Scientist: The target is a ThiS family protein from Ferrimicrobium: MLVRFFGTAKALAGADSIELAVEGGTLAQLIERLGEQCGPEMKALLPFCRFANGSEVLDLSSAVPRAGELVVLPPVSGG

The starting antibody Fv, numbered sequentially along each chain, is: VH: EVQLVESGGGLIQPGGSLRLSCVVSGFTISSNIMSWIRQAPGKGLEWVSVIAPDGSTDYADSVKGRFTISRDSSQNTLYLQMNSLRAEDTAVYYCARIDTGRDAWGQGTLVTVSS VL: DIQMTQSPSPLSASVGDRVTITCQASQDIIIALNWYQQKPGKAPKLLIHDAKTLQAGVPSRFSGSGSGTDFTFTISSLQPEDIATYYCQQTLEDPATFGGGTKVEIK

The two are predicted to dock like this:
Amino acid sequence: MLVRFFGTAKALAGADSIELAVEGGTLAQLIERLGEQCGPEMKALLPFCRFANGSEVLDLSSAVPRAGELVVLPPVSGG
Amino acid sequence: EVQLVESGGGLIQPGGSLRLSCVVSGFTISSNIMSWIRQAPGKGLEWVSVIAPDGSTDYADSVKGRFTISRDSSQNTLYLQMNSLRAEDTAVYYCARIDTGRDAWGQGTLVTVSS
Amino acid sequence: DIQMTQSPSPLSASVGDRVTITCQASQDIIIALNWYQQKPGKAPKLLIHDAKTLQAGVPSRFSGSGSGTDFTFTISSLQPEDIATYYCQQTLEDPATFGGGTKVEIK
């Protein structure tokens, strides 16, 4: 799964994007793994972020997208 | 109740300096992304500057090097220092929190740059 | 910088008409788009954030759609109190640019 970062999330990830292994489950579970991989500052930020599949904001209880990418949008771009 | 009150606008000649203030109540400015947005008379909205909670700042190219955004957390006040003012800086200046549906805007303060 | 192109500008319509305003971004902004209403002498009022999410207290006749580069704002049945200028704003990156605005008038 390709995960794309913007704003503060990009700075904390140290990259525009990463690959994250999908082991099934919910978006909430994937986000928890994302925080563990990227470190404590990212883990603290992620509860305030929005997540999209490129066209829709996703619910945390949703299944992980089968194809495409996950976009991480921090609470405010522009800062 | 959330309230943002801008002040410090007025008439100034080109090349002059002016400092705008925005006194905020109802939330802590240092915990929020705070912005200055301006609107020239009869024209559209223009993003000017932003300050993030970590103190990082950014500016529109048209004001970069001339304007400085800052804050005083103890007074819960946002500032915009405007130097080397030009006629094109004439606008109503809004103080705003722009944050994923939690927007709050002041009523604006008018800056007129004319000789 | 991301440029935001709004159309039409201006727009005249009758009370009860369906009004459609479009906003096009110069690059993919996913869903990071706000819609504002501004009446003369007033600060802008946020109606819609994240392209489609209606603010609390905003009448259901207002809606937003789109993603990527093409976005649409709709008033399903224009009311007299909806006379205003409407702006889109991208919120993906600095500078968080606004569209040029659409002044909606009653004909």
């Amino acid at each position: 799964m390709l995960v794309r970062f913007f704003g503060t999330a990009k700075a904390l990830a140290g990259a525009d994007s990463i690959e994250l292994a999908v082991e099934g489950g919910t978006l909430a579970q994937l986000i928890e793994r994302l925080g563990e991989q990227c470190g404590p500052e990212m883990k603290a930020l992620l509860p305030f972020c929005r997540f999209a599949n490129g066209s829709e904001v996703l619910d945390l209880s949703s299944a992980v997208p089968r194809a495409g990418e996950l976009v991480v949008l921090p609470p405010v771009s522009g800062g | 109740e959330v309230q943002l009150v801008e002040s410090g606008g007025g008439l100034i000649q080109p090349g002059g300096s002016l400092r705008l203030s925005c006194v905020v109540s109802g939330f802590t400015i240092s915990s929020n992304i705070m912005s200055w947005i301006r609107q020239a008379p009869g024209k559209g909205l223009e993003w000017v500057s932003v300050i993030a909670p970590d103190g990082s700042t950014d500016y529109a190219d048209s004001v970069k090097g001339r304007f400085t955004i800052s804050r005083d957390s103890s007074q819960n006040t946002l500032y915009l220092q405007m130097n080397s003012l030009r006629a094109e800086d004439t606008a109503v200046y809004y103080c705003a929190r722009i944050d994923t549906g939690r927007d709050a805007w002041g009523q604006g303060t008018l800056v007129t740059v004319s000789s | 910088d991301i440029q935001m192109t709004q159309s039409p500008s201006p727009l005249s319509a009758s009370v009860g008409d369906r009004v459609t305003i479009t906003c096009q971004a110069s690059q993919d902004i996913i869903i990071a788009l706000n819609w504002y209403q501004q009446k003369p002498g007033k600060a802008p009022k946020l109606l819609i954030h994240d392209a489609k999410t209606l603010q609390a207290g905003v009448p259901s006749r207002f809606s937003g759609s789109g993603s990527g580069t093409d976005f649409t704002f709709t008033i399903s049945s224009l009311q007299p109190e909806d006379i205003a200028t409407y702006y889109c704003q991208q919120t993906l990156e600095d500078p968080a640019t606004f569209g040029g605005g659409t002044k909606v008038e009653i004909k």

Colleague: All structures and binding outcomes here are computer predictions, not measurements.

Scientist: What happens with heavy-chain T100N and light-chain L92Y?

Colleague: The pair is predicted to be very harmful. Originally T100 rests against target R50, and L92 against target F6. The mutant has no reliable pose, so neither substitution can be singled out.

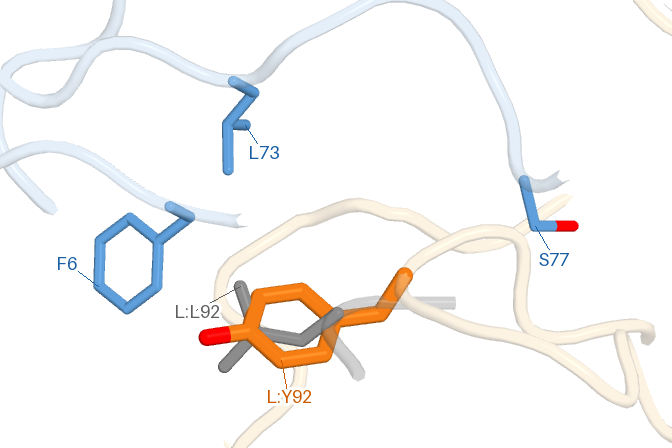
Light-chain L92Y near target F6, L73 and S77, with old side chains gray, new ones orange and target residues blue. Dashes in these pictures mark polar contacts in a single prediction; the text follows the consensus of the predictions, so the two can differ.

Scientist: And heavy-chain I33L with light-chain D50G?

Colleague: Binding becomes far less likely, by the model. I33 normally touches target V76, while D50 forms a salt bridge with target R50. Glycine cannot pair with that charge, a plausible cause, though the new pose is too uncertain to tell.

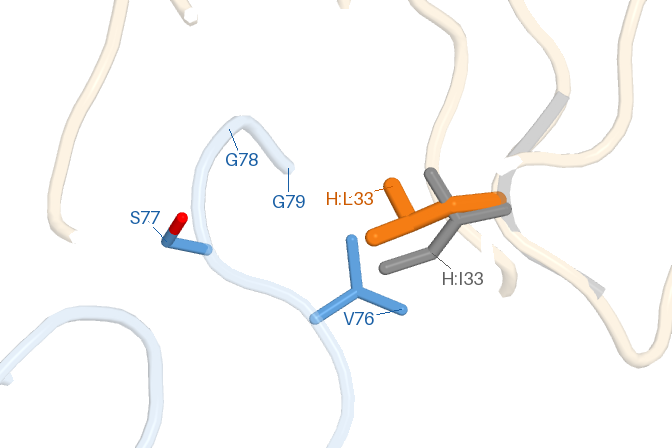
Heavy-chain I33L, overlaid on the earlier pose, near target V76 through G79.

Scientist: What about heavy-chain D99Y alone?

Colleague: It is predicted to be harmful. This CDR-H3 aspartate only grazes target P75, and with tyrosine no dependable pose emerges. Perhaps the ring is too bulky there.

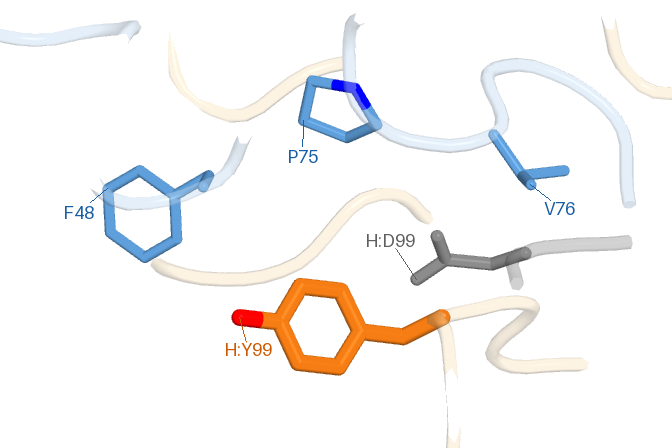
Heavy-chain D99Y near target F48, P75 and V76.

Scientist: Heavy-chain S31D with light-chain T53K?

Colleague: These look harmless in the prediction, but are not kept. Neither original residue steadily contacts the target, and afterwards only K53 brushes target V57.

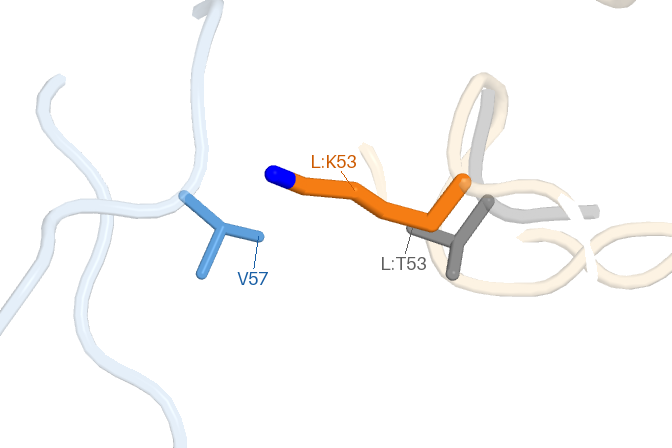
Light-chain T53K beside target V57.

Scientist: How do heavy-chain T100V and light-chain I30S fare?

Colleague: The modelled chance of binding hardly moves, so the starting design stays. Valine, shaped like threonine, still leans on target R50. Serine keeps target F6 but loses G54 and V71, perhaps offset by a new salt bridge from light-chain D28 to target R4.

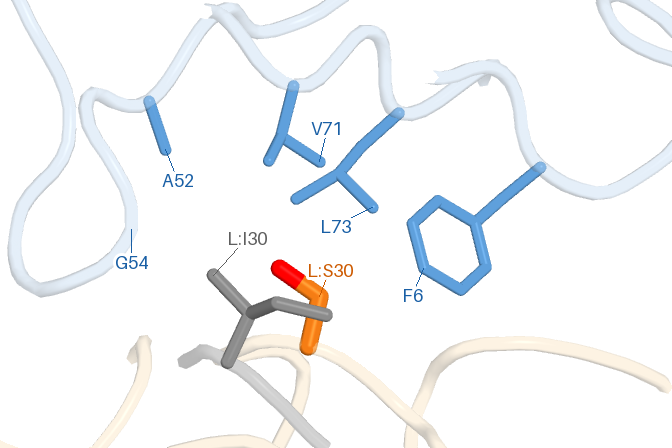
Light-chain I30S near target F6, G54, V71 and L73.

Scientist: Suppose we combine heavy-chain I33L and D99E with light-chain L92M and D94I?

Colleague: The set is predicted to be harmless, and is left behind. The pose shifts: L33 moves from target V76 to P75, E99 has no steady partner, and M92 reaches target L73 as well as F6. I94 gives up aspartate's hydrogen bond to the target G78 backbone, while light-chain T91 gains bonds to target R50. Tolerance of I33L here points to D50G in the earlier pair.

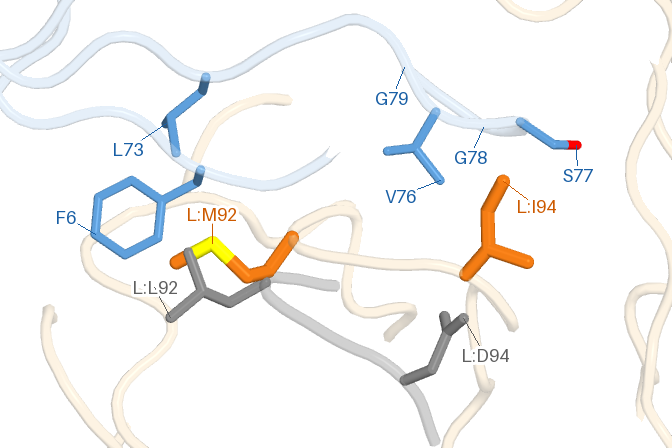
Light-chain L92M and D94I near target F6, L73 and V76 through G79.

Scientist: Next, heavy-chain I98S with light-chain L92I?

Colleague: This mutant is more likely to bind, by the model, and becomes the best design so far. In a shifted pose, S98 sits against target S77, where isoleucine only skimmed V76. I92 covers both target F6 and L73. A smaller residue beside the target's tail and fuller hydrophobic contact on its strands could each contribute.

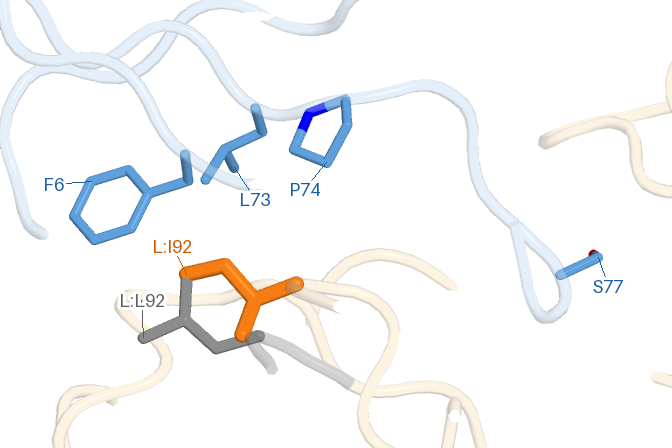
Light-chain L92I near target F6, L73, P74 and S77.

Scientist: Building on that, heavy-chain A52W, D99P and D103N with light-chain A96G?

Colleague: Together they are predicted to be helpful, and all four carry forward. Heavy-chain positions 52 and 103 previously had no steady contact. Now W52 lies against target P75, and N103 hydrogen-bonds to the target G78 backbone. P99 trades a faint touch on target V76 for contact with F48, while G96 moves from grazing target G78 to grazing V76 and S77. Removing two negative charges may suit the target's C-terminal tail, but the credit cannot be divided.

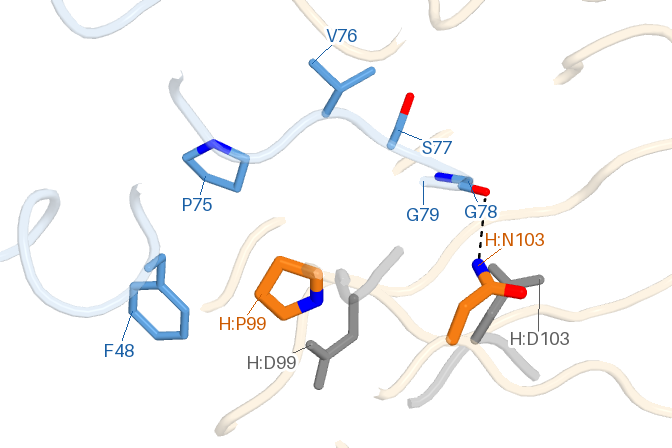
Heavy-chain D99P and D103N near target F48 and P75 through G79.

Scientist: And heavy-chain V50A by itself?

Colleague: The model makes binding more likely, giving a new best design so far. Valine presses on target S77, whereas alanine hardly reaches it. S77 now meets heavy-chain I33 and forms a backbone hydrogen bond with light-chain G96, so the extra room seems to let the tail settle.

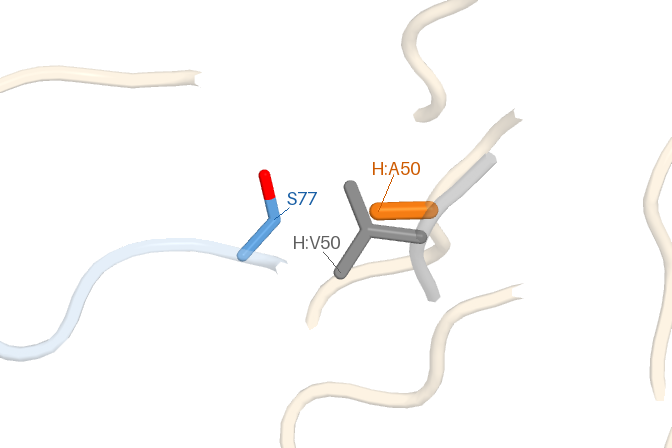
Heavy-chain V50A beside target S77.

Scientist: What does heavy-chain S98G do?

Colleague: It is predicted to be harmful. In the best design so far, this serine hydrogen-bonds to the backbone of target G78 and G79. Glycine lacks the hydroxyl and only brushes G79, and the light-chain G96 bond to target S77 disappears too. Smallness alone is apparently not enough.

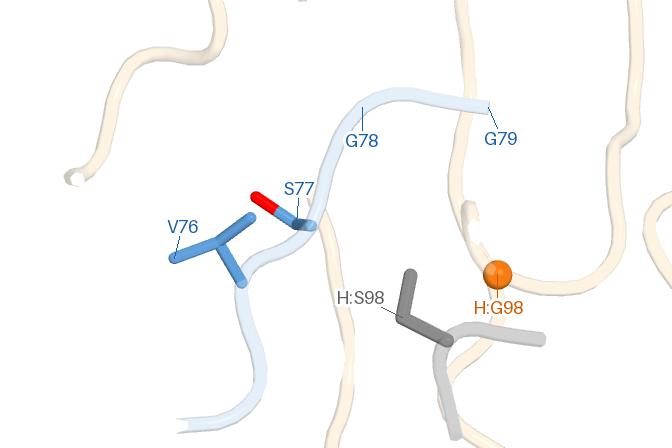
Heavy-chain S98G near target V76 through G79.

Scientist: Light-chain T91Q and D94P?

Colleague: That mutant is much less likely to bind, by the model. T91 bonds to target R50 through both backbone and side chain, and glutamine keeps only the backbone bond. D94 bonds twice to target S77, while proline merely grazes V76. Either loss in CDR-L3 could matter.

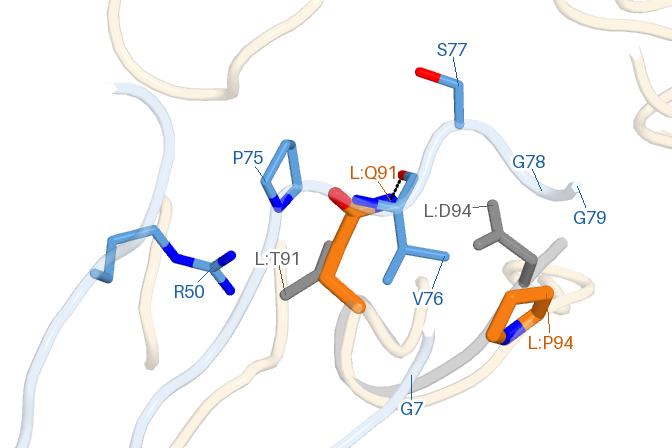
Light-chain T91Q and D94P near target R50 and P75 through G79.

Scientist: How about heavy-chain W52H with light-chain Q89N?

Colleague: Harmless, according to the prediction, though not adopted. Histidine loses tryptophan's contact, which by now is with target T8. The shorter amide of N89 preserves the hydrogen bond to the target G78 backbone.

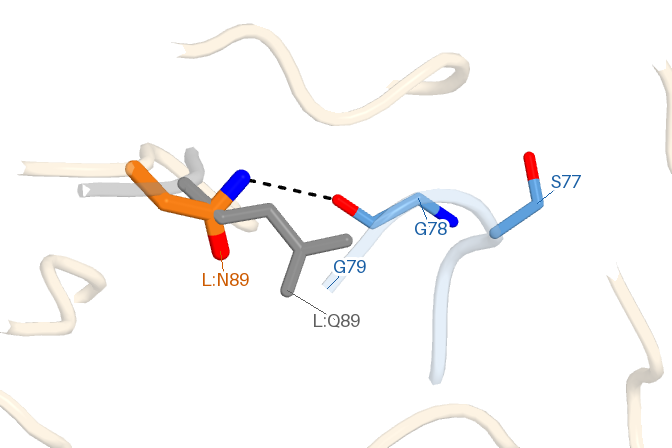
Light-chain Q89N near target S77, G78 and G79.

Scientist: And light-chain I31V with I92L?

Colleague: Binding is about equally likely in the model, so the best design so far stands. V31 keeps target S55 and exchanges target A52 for E56. L92 holds target F6 but loses L73. Both remain aliphatic, which may explain the tolerance.

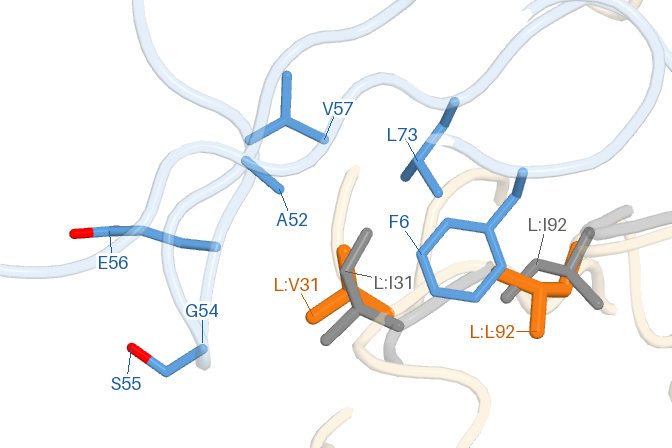
Light-chain I31V and I92L near target F6, A52, S55, E56 and L73.

Scientist: What of heavy-chain S31L plus light-chain I31N, N34D and T91N?

Colleague: The predicted harm is large. S31 has no steady partner to lose, but I31 normally touches target A52 and S55, N34 grazes target G79, and T91 bonds to target R50. With no trustworthy pose for the mutant, the cause stays open.

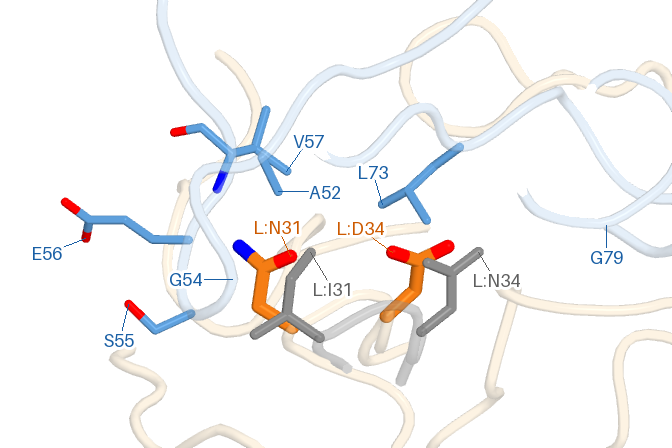
Light-chain I31N and N34D near target A52, S55, V57 and G79.

Scientist: Heavy-chain A50V with light-chain I92L?

Colleague: These reversions make binding less likely, by the model. Valine again presses on target S77, which loses its bond to light-chain G96, and leucine again misses target L73. Since I92L was tolerated alongside I31V, crowding by valine is the likelier explanation.

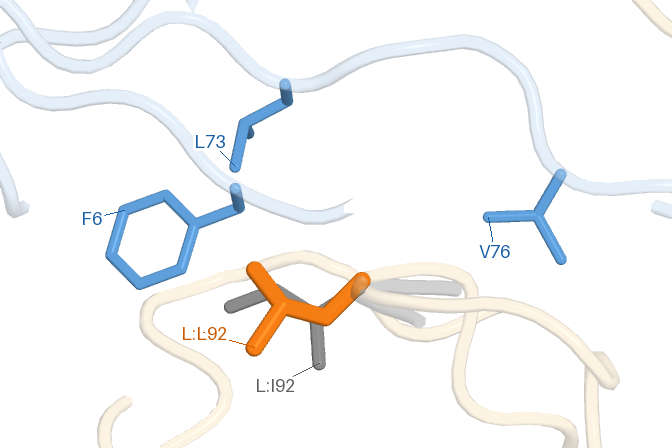
Light-chain I92L near target F6, L73 and V76.

Scientist: What about light-chain A32T?

Colleague: It is predicted to be very harmful. Alanine lightly touches target R50 and L73. Threonine makes fuller contact with L73, but light-chain T91 loses both bonds to R50, and light-chain G96 its bond to target S77. The branched side chain probably wedges into a space with little room to spare.

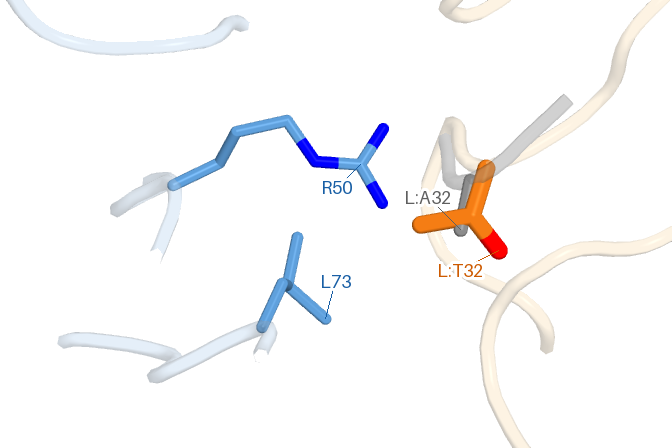
Light-chain A32T beside target R50 and L73.

Scientist: Heavy-chain R102P with light-chain T53K?

Colleague: The model rates this pair helpful, making it the best design so far. Position 102 has no steady target contact before or after, and K53 gains only a faint one with target V57, so direct contacts explain little. Elsewhere, heavy-chain S35 and A96 gain contact with target G78 and G79, respectively. Proline may reshape CDR-H3, but its effect is not isolated.

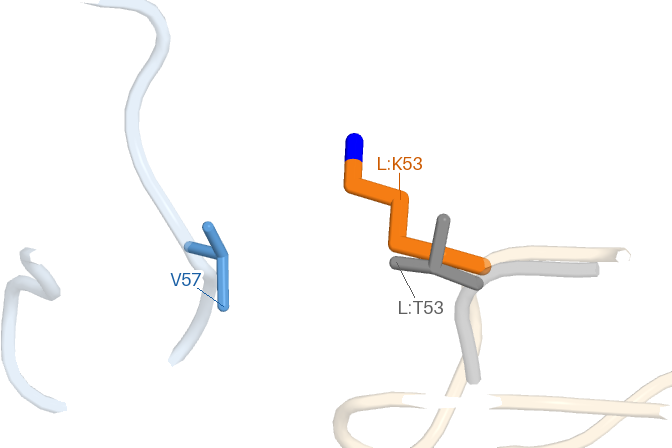
Light-chain T53K near target V57.

Scientist: And light-chain A32E with I92L?

Colleague: The mutant is far less likely to bind, by the model. Where alanine only brushed them, glutamate forms a salt bridge with target R50 and presses on L73. Yet L92 loses L73, and heavy-chain S35 and T100 lose target G78 and P75. As with threonine, added bulk at position 32 is the likely problem, even with a complementary charge.

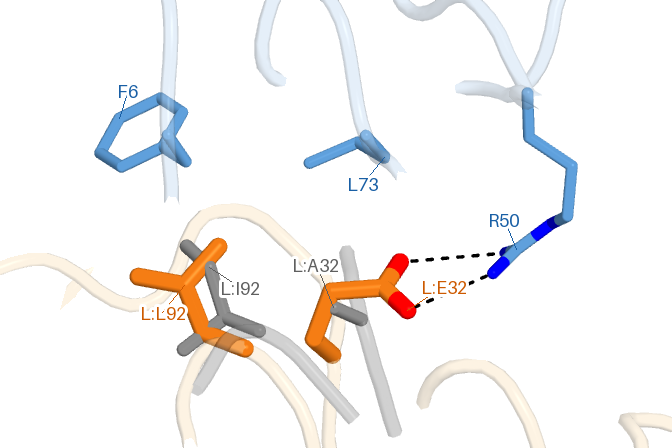
Light-chain A32E and I92L near target F6, R50 and L73.

Scientist: Which design comes out best overall?

Colleague: The one carrying heavy-chain V50A, A52W, I98S, D99P, R102P and D103N, with light-chain T53K, L92I and A96G. It has a confidently modelled interface and is predicted to be far more likely to bind than the start: VH: EVQLVESGGGLIQPGGSLRLSCVVSGFTISSNIMSWIRQAPGKGLEWVSAIWPDGSTDYADSVKGRFTISRDSSQNTLYLQMNSLRAEDTAVYYCARSPTGPNAWGQGTLVTVSS VL: DIQMTQSPSPLSASVGDRVTITCQASQDIIIALNWYQQKPGKAPKLLIHDAKKLQAGVPSRFSGSGSGTDFTFTISSLQPEDIATYYCQQTIEDPGTFGGGTKVEIK

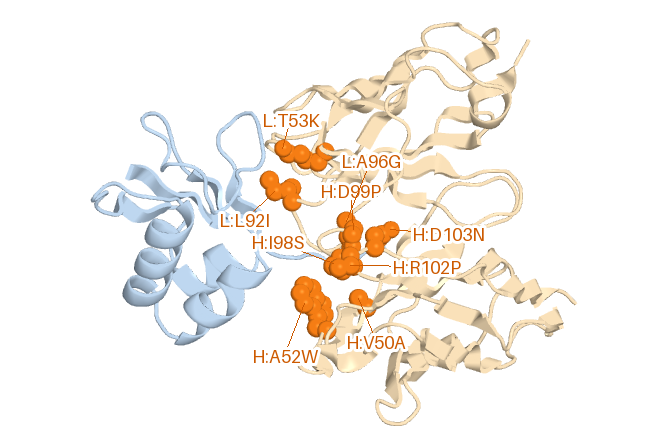
The final complex, with the target pale blue, the binder pale orange and changed side chains as orange spheres.

Scientist: So what does this target want from a binder?

Colleague: The predictions favor room and hydrogen bonds for its tail, V76 through G79, between the antibody chains. That means small residues at heavy-chain 50 and light-chain 96, with polar partners at heavy-chain S35, S98 and N103 and light-chain Y36 and D94. Heavy-chain P99 lines the tail, though its individual contribution is unknown.

On the target's strands, they favor light-chain D50 and T91 holding R50, and an aliphatic residue at light-chain 92, such as isoleucine, covering F6 and L73. They disfavor enlarging light-chain A32 or heavy-chain A50, removing the heavy-chain S98 hydroxyl, placing tyrosine at heavy-chain 99, and disturbing the bonds to target R50.